# Reading a nanobody interface on GreA

The starting design is a nanobody that rests all three of its binding loops on transcription elongation factor GreA from *Propionibacterium freudenreichii*. Every structure and binding effect here is computed, and nothing has been measured.

Target sequence: MSDKQTIWMTQDAYTKLQEELDYLKGEGRSLIAKKIGAAKAEGDLSENGGYHAAREEQGQQELRIRQLEQMLQHAEVGEPQGAPDEVTAGSTVTVAYDGDPDDTDVFLLGSREMMGVDKSVDTQVFSPQSPLGAAVLGRSAGDTVEYQAPNGREVSVKIMKVESFAK

Starting nanobody: QVQLVESGGGLVQAGGSLRLSCAASGYTASIHAMGWFRQAPGKEREGVAAMYRNSGKPLYADSVKGRFTISRDKGKNTVYLQMDSLKPEDTATYYCAAESRGEYGKVSVQWGQGTQVTVSS

Here is the predicted structure of the unmutated complex.
């Protein structure tokens, strides 16, 4: 995994992910340790005992801890940096397809992890690394850009509006 | 992923009216457009009416223009099809559909279960 990759997110998303991490490292680990201890006290030679289930749960929680640590370590939090109408990570972008001003989509350019934790995010979230996201990144309102859909069709979009994300 | 729940079908006399409704739930922010298709036995499924989610602009098939009206609730996740001046030719299973494009440009459609509309002579 590239150590240079940053993950833009809102402050609210960062805070909630940090809270999840703190819980898992503290109270979550304590609860798992208690489950393992209780299973051992009941006799642990059974292949189907609660001990094996508790150990599996421990493994899954430790994986999530590592994932959260990586995300938060590489997080870029707060207001996007750039010209007022320039698309950056954290921008909410409105595009029009094929020159039709009624055929539009609105999306936030950023990390999809925000969708599960930040209730203020009420738009779809596209990655800056996706075909559409990459095509609009760094461009300005008024620009027309093109990218290729999976079926080989070239898609043309005009950037109609760029907004900074704000609560 | 989006779930669609539709209702309002039934049996009606020619010249009568019905109103269909379709409520979307789940990841509704992904929806680009919502509307109805219909399919009569032995025929291909055809578009009836649709509405762009952001602009609210309605689109109609020529065969229903002036007779059917698509509308939506304030939240934009429920669409309605008011069907007036119904003809026997409107008899079909009506399917709610939600269209999404996504970040790759792939158009996908989620379908409802369908509701039967039968117009008798």
């Amino acid at each position: 995994m590239s150590d240079k990759q940053t993950i833009w997110m809102t402050q609210d998303a960062y805070t909630k992910l940090q809270e999840e991490l703190d819980y898992l490292k503290g109270e979550g680990r304590s609860l798992i340790a208690k489950k393992i201890g209780a299973a051992k006290a009941e006799g642990d030679l059974s292949e189907n005992g609660g001990y094996h289930a508790a150990r599996e749960e421990q493994g899954q929680q430790e994986l999530r801890i590592r994932q959260l640590e990586q995300m938060l370590q590489h997080a870029e939090v707060g207001e996007p940096q750039g010209a007022p109408d320039e698309v950056t990570a954290g921008s909410t972008v409105t595009v029009a397809y094929d020159g039709d001003p009624d055929d539009t989509d609105v999306f936030l350019l950023g990390s999809r992890e925000m969708m599960g934790v930040d209730k203020s995010v009420d738009t779809q979230v596209f990655s800056p690394q996706s075909p559409l996201g990459a095509a609009v990144l760094g461009r300005s309102a008024g620009d027309t850009v093109e990218y290729q859909a999976p079926n080989g069709r070239e898609v043309s979009v005009k950037i109609m509006k760029v907004e900074s994300f704000a609560k | 992923q989006v779930q669609l729940v539709e209702s309002g079908g039934g049996l009606v006399q020619a010249g009568g009216s019905l109103r269909l409704s379709c409520a979307a739930s789940g990841y509704t922010a992904s929806i680009h457009a919502m509307g109805w298709f219909r399919q009569a036995p032995g025929k291909e499924r055809e578009g009836v009416a649709a509405m762009y989610r952001n602009s609210g602009k309605p689109l109609y098939a020529d065969s229903v223009k002036g007779r059917f009206t698509i509308s939506r609730d304030k939240g934009k996740n429920t669409v309605y099809l008011q069907m007036d001046s119904l003809k026997p030719e409107d008899t079909a299973t009506y399917y709610c559909a939600a269209e999404s494009r996504g970040e790759y440009g792939k158009v996908s459609v989620q379908w409802g279960q369908g509701t039967q509309v039968t117009v008798s002579s």

Numbering runs sequentially along each chain rather than by an antibody scheme. The binder's CDR1 reaches from target Met115 and Gln124 to an acidic stretch, Asp102 to Asp105, which CDR2 also meets. CDR3 spans from target Tyr97 and Asp103 to Pro131 and Pro150. Each mutant is made from, and compared with, the best design so far, called the working design.

## Contacts across the three loops

What does p.Ser55Ala do in CDR2, where the serine only grazes target Asp102? The mutant ranks worse. Alanine packs against Asp102, but binder Asn54 loses its hydrogen bonds to target Thr104, and binder Lys57 no longer packs against Asp102. The serine may help position its neighbours.

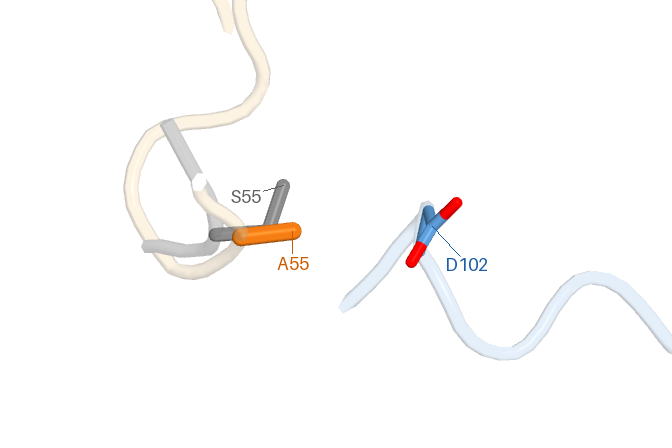
The p.Ser55Ala site, with the old side chain in gray, the new one in orange and target Asp102 in blue. These views use one predicted model apiece and draw its polar contacts as dashes; some don't hold up in repeat predictions, and the text doesn't count them.

How does p.Glu103Asp fare in CDR3? The glutamate forms a salt bridge with target Arg112, lies against Phe126 and Ser130, and hydrogen-bonds to Ser130 and the backbones of Ser127 and Leu132. Predicted binding is worse. Aspartate loses the salt bridge and the Ser130 hydrogen bond, probably because it is one carbon shorter. Binder His32 and Asn54 also lose contacts.

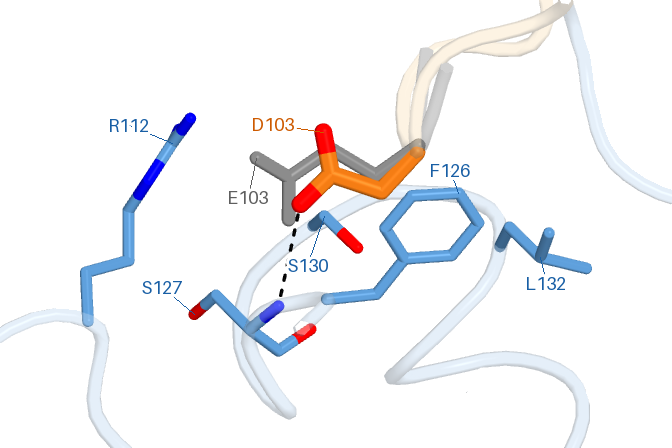
The p.Glu103Asp site with target Arg112, Phe126, Ser127, Ser130 and Leu132.

What follows from p.Ala29Gly, at a CDR1 alanine resting on target Thr123? It ranks far worse, and the binder cannot be placed reliably. Removing the methyl group may both cost packing and make the loop too flexible.

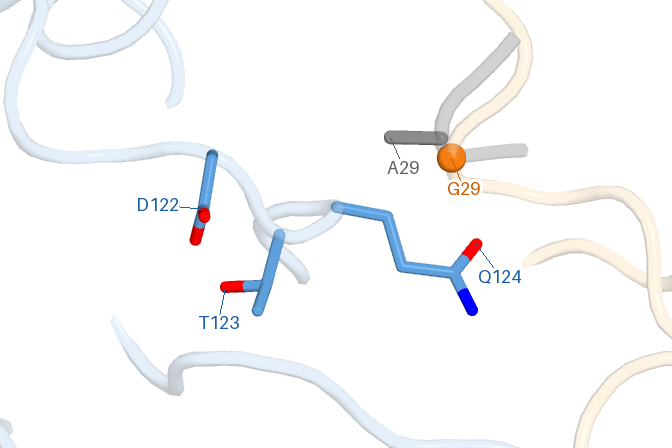
The p.Ala29Gly site with target Asp122, Thr123 and Gln124.

## Around target Tyr97 and Asp103

What is the effect of p.Ser30Asp + p.Arg101Lys? In CDR1, Ser30 brushes target Gln124, while Arg101 in CDR3 lies against target Tyr97 and forms a salt bridge with Asp103. The pair is predicted to bind far worse, with no dependable pose. Keeping a positive charge at binder position 101 is not enough here, though either mutation could be responsible.

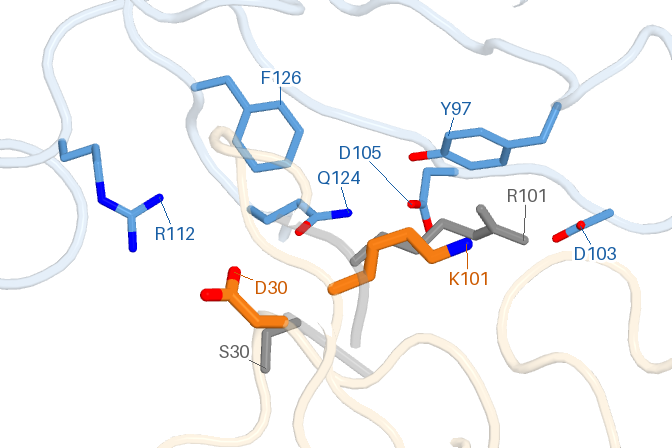
The p.Ser30Asp + p.Arg101Lys sites with target Tyr97, Asp103, Asp105, Arg112, Gln124 and Phe126.

What about p.Arg101Asn alone, replacing that same partner of target Tyr97 and Asp103? This mutant ranks far worse, and its placement is uncertain. Short, neutral asparagine cannot form the salt bridge and probably offers less surface to the tyrosine ring.

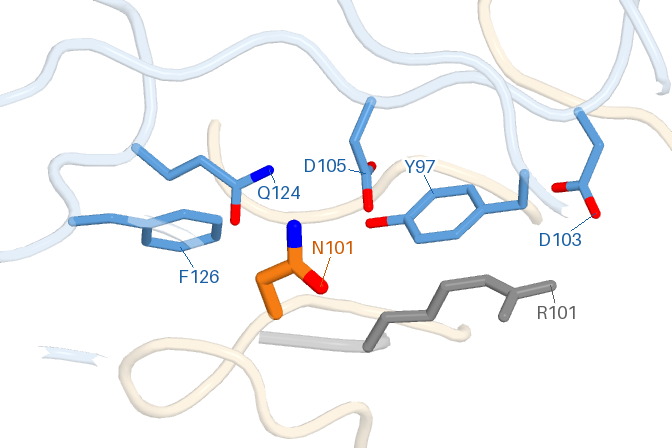
The p.Arg101Asn mutant overlaid on the working design's pose, near target Tyr97, Asp103 and Asp105.

How does p.Ser55Thr + p.Arg101Asn compare, changing both that arginine and the serine at the edge of target Asp102? It too ranks far worse than the working design, without a trustworthy pose. Losing the arginine could account for this, so the threonine's own effect is unknown.

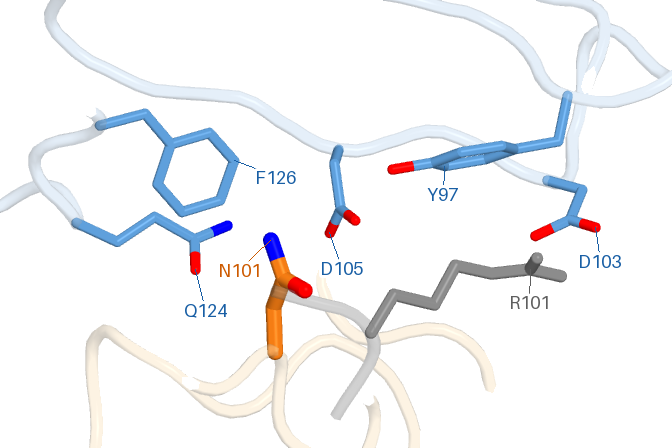
The p.Arg101Asn site of the double mutant, overlaid on the working design's pose near target Tyr97 and Asp103.

What happens with p.His32Arg in CDR1? The histidine sits against target Tyr97 and Asp103, and hydrogen-bonds to Asp103, Asp105 and the Thr104 backbone. The ranking is essentially unchanged, so the working design keeps histidine. Arginine retains the packing and trades those hydrogen bonds for a salt bridge with target Asp103. Binder Tyr52 and Ser55 gain hydrogen bonds to target Asp100 and Asp102, respectively, and the gains and losses plausibly cancel.

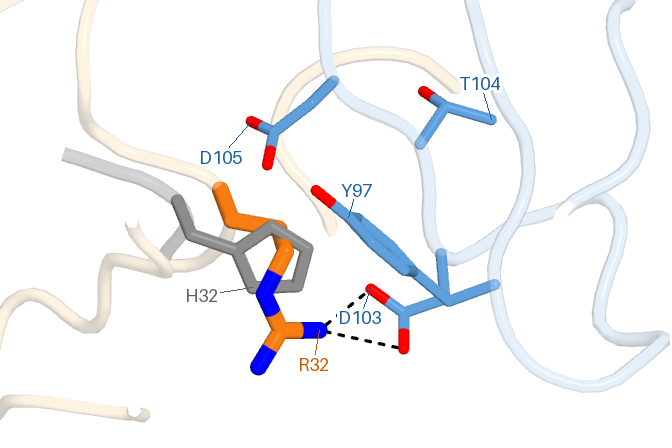
The p.His32Arg site with target Tyr97, Asp103, Thr104 and Asp105.

## The proline patch

Where does p.Tyr104Asn lead, at a CDR3 tyrosine lying on target Pro131 and Pro150? The mutant ranks better and becomes the working design. Asparagine touches both prolines, while binder Glu103 loses its hydrogen bond to target Ser130. The aromatic ring appears dispensable, but the contacts do not explain the gain.

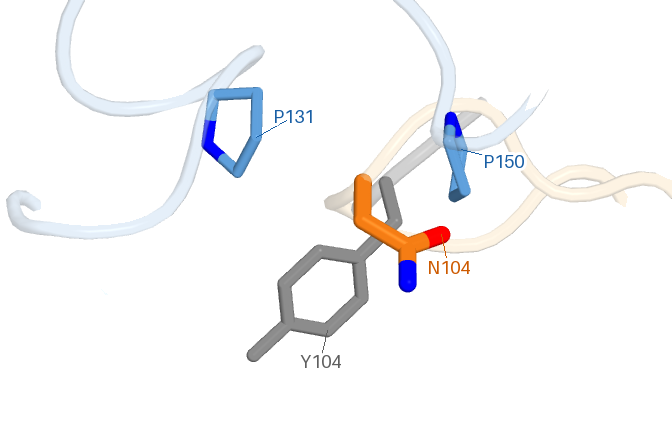
The p.Tyr104Asn site with target Pro131 and Pro150.

## The acidic stretch and its surroundings

What comes of p.Asn54His + p.Arg101Val? Asn54 in CDR2 hydrogen-bonds to the side chain and backbone of target Thr104, and binder Arg101 still meets target Tyr97 and Asp103. Predicted binding is far worse, and no convincing pose emerges. Valine cannot pair with an aspartate and histidine may fit poorly beside the threonine, but their effects cannot be separated.

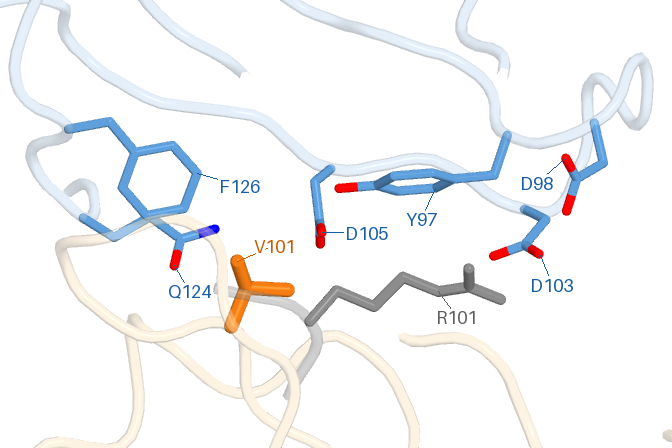
The p.Arg101Val site of the double mutant, overlaid on the working design's pose near target Tyr97, Asp98 and Asp103.

How does the interface respond to p.His32Tyr, where histidine touches target Tyr97 and hydrogen-bonds along Asp103 to Asp105? The mutant ranks far worse. The pose shifts, tyrosine only skims those last three residues, and binder Ser55 loses a hydrogen bond to the backbone of target Asp102. Since arginine is tolerated, size alone is an unlikely cause. A long, rigid, uncharged side chain may be a poor match for this acidic site.

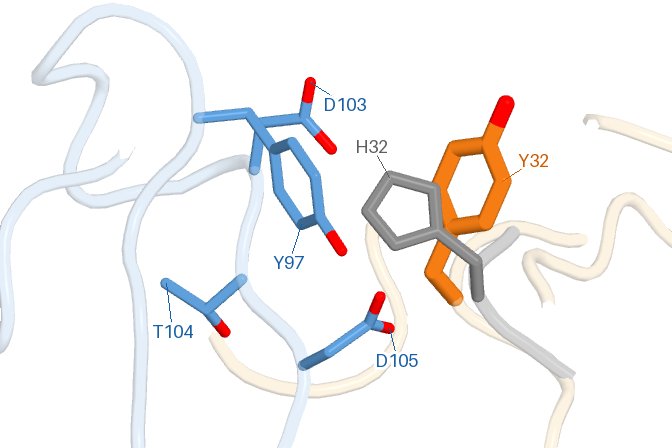
The p.His32Tyr site with target Tyr97, Asp103, Thr104 and Asp105.

What does p.Lys57Asn change, given that this CDR2 lysine packs against target Asp102 and pairs with its charge? The mutant is predicted to bind worse. Asparagine makes a hydrogen bond to Asp102 instead, and binder Ser55 switches its bond from that residue's backbone to its side chain. Binder Asn54 loses its bonds to target Thr104. The salt bridge probably helps hold the loop in place.

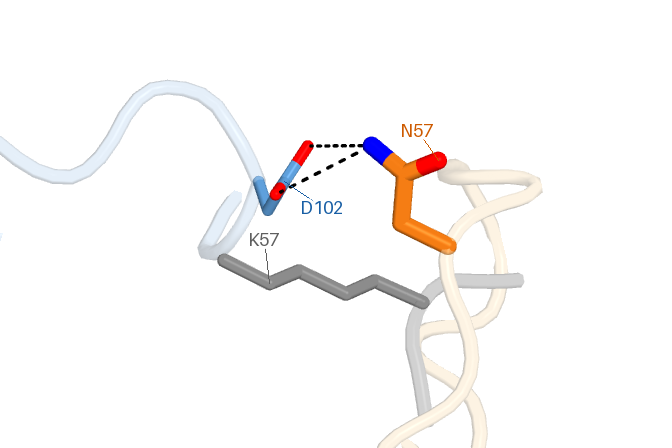
The p.Lys57Asn site with target Asp102.

How does p.Ser30Glu + p.Arg101Asn rank, replacing the serine near target Gln124 and the arginine at target Tyr97 and Asp103? It ranks far worse, and the binder adopts a different pose. Its Glu30 forms a salt bridge with target Arg112, while its Asn101 touches target Ser127 and hydrogen-bonds to the Val125 and Ser127 backbones. These contacts apparently cannot replace the arrangement that arginine supports.

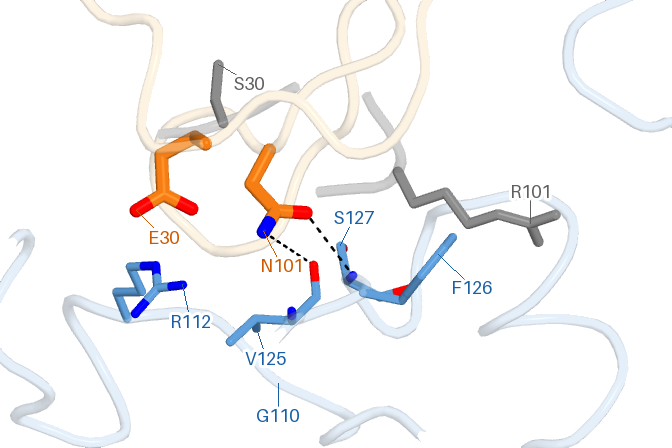
The p.Ser30Glu + p.Arg101Asn sites with target Arg112, Val125 and Ser127, with the working design overlaid on the new pose.

What results from p.Tyr52Asn + p.Lys106Asp? Tyr52 in CDR2 leans on target Asp102 and Asp103, and Lys106 in CDR3 on target Pro150. The pair is predicted to bind better, and both mutations join the working design. Binder Asn52 hydrogen-bonds to the side chain and backbone of target Thr104, while binder Asp106 keeps the proline contact. A small amide may suit this polar strand better than a ring does, although neither mutation is tested alone.

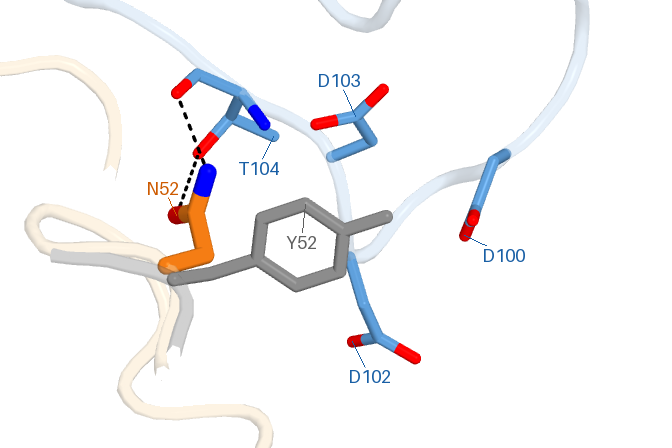
The p.Tyr52Asn site with target Asp100, Asp102, Asp103 and Thr104.

What happens when p.Arg101Tyr puts a ring in place of the arginine at target Tyr97 and Asp103? The ranking is far worse, with no reliable placement. Tyrosine offers packing surface but no positive charge, which suggests that the salt bridge or arginine's particular shape matters.

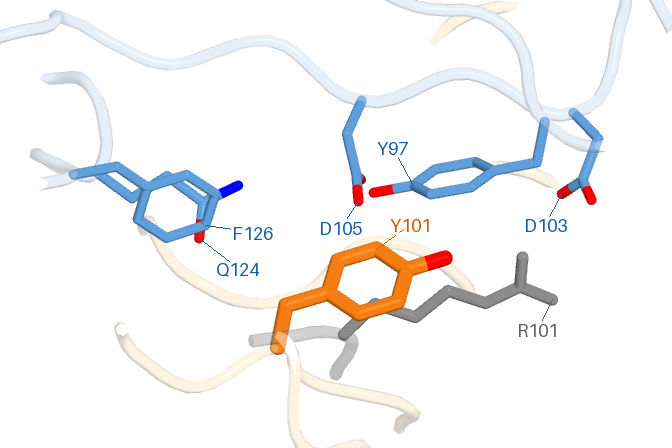
The p.Arg101Tyr mutant overlaid on the working design's pose, near target Tyr97, Asp103 and Asp105.

And p.His32Asn + p.Arg101His? Both original residues meet target Tyr97 and Asp103, and the histidine also reaches Thr104 and Asp105. This mutant is predicted to bind far worse, and its pose is unresolved. Histidine is shorter than arginine and mostly neutral, so it is unlikely to keep the salt bridge. The asparagine's share of the loss is unknown.

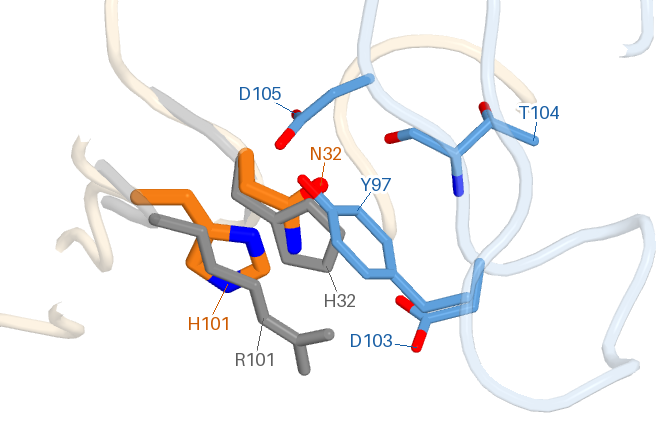
The p.His32Asn + p.Arg101His mutant overlaid on the working design's pose, with target Tyr97, Asp103, Thr104 and Asp105.

## The whole interface

The best design carries p.Tyr52Asn + p.Tyr104Asn + p.Lys106Asp. It ranks far better than the start, and its interface is predicted with moderate confidence.

Final nanobody: QVQLVESGGGLVQAGGSLRLSCAASGYTASIHAMGWFRQAPGKEREGVAAMNRNSGKPLYADSVKGRFTISRDKGKNTVYLQMDSLKPEDTATYYCAAESRGENGDVSVQWGQGTQVTVSS

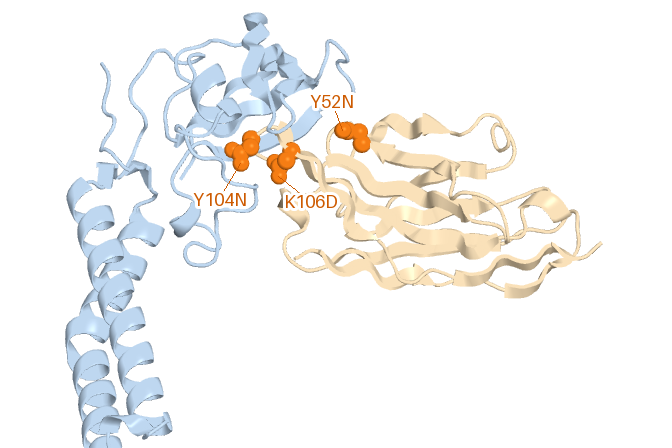
The final complex, with GreA in pale blue, the nanobody in pale orange and the side chains changed by p.Tyr52Asn + p.Tyr104Asn + p.Lys106Asp as orange spheres.

Most consistently, the predictions favor arginine at binder position 101, set against target Tyr97 and Asp103. Every mutant lacking it ranks far worse. Nearby, binder position 32 suits histidine or arginine, either of which can engage the acidic stretch.

In CDR2, they favor Ser55 and a positive Lys57 facing target Asp102, and the best design has asparagines at 52 and 54 hydrogen-bonded to target Thr104. In CDR3, they favor the longer acid, glutamate, at 103 and asparagine over tyrosine at 104. Binder Asn52 and Asp106 are supported only as a pair.

The changes to avoid in the binder are replacing Arg101, trimming Ala29 to glycine, placing tyrosine at 32 or alanine at 55, shortening Glu103 and exchanging Lys57 for neutral asparagine.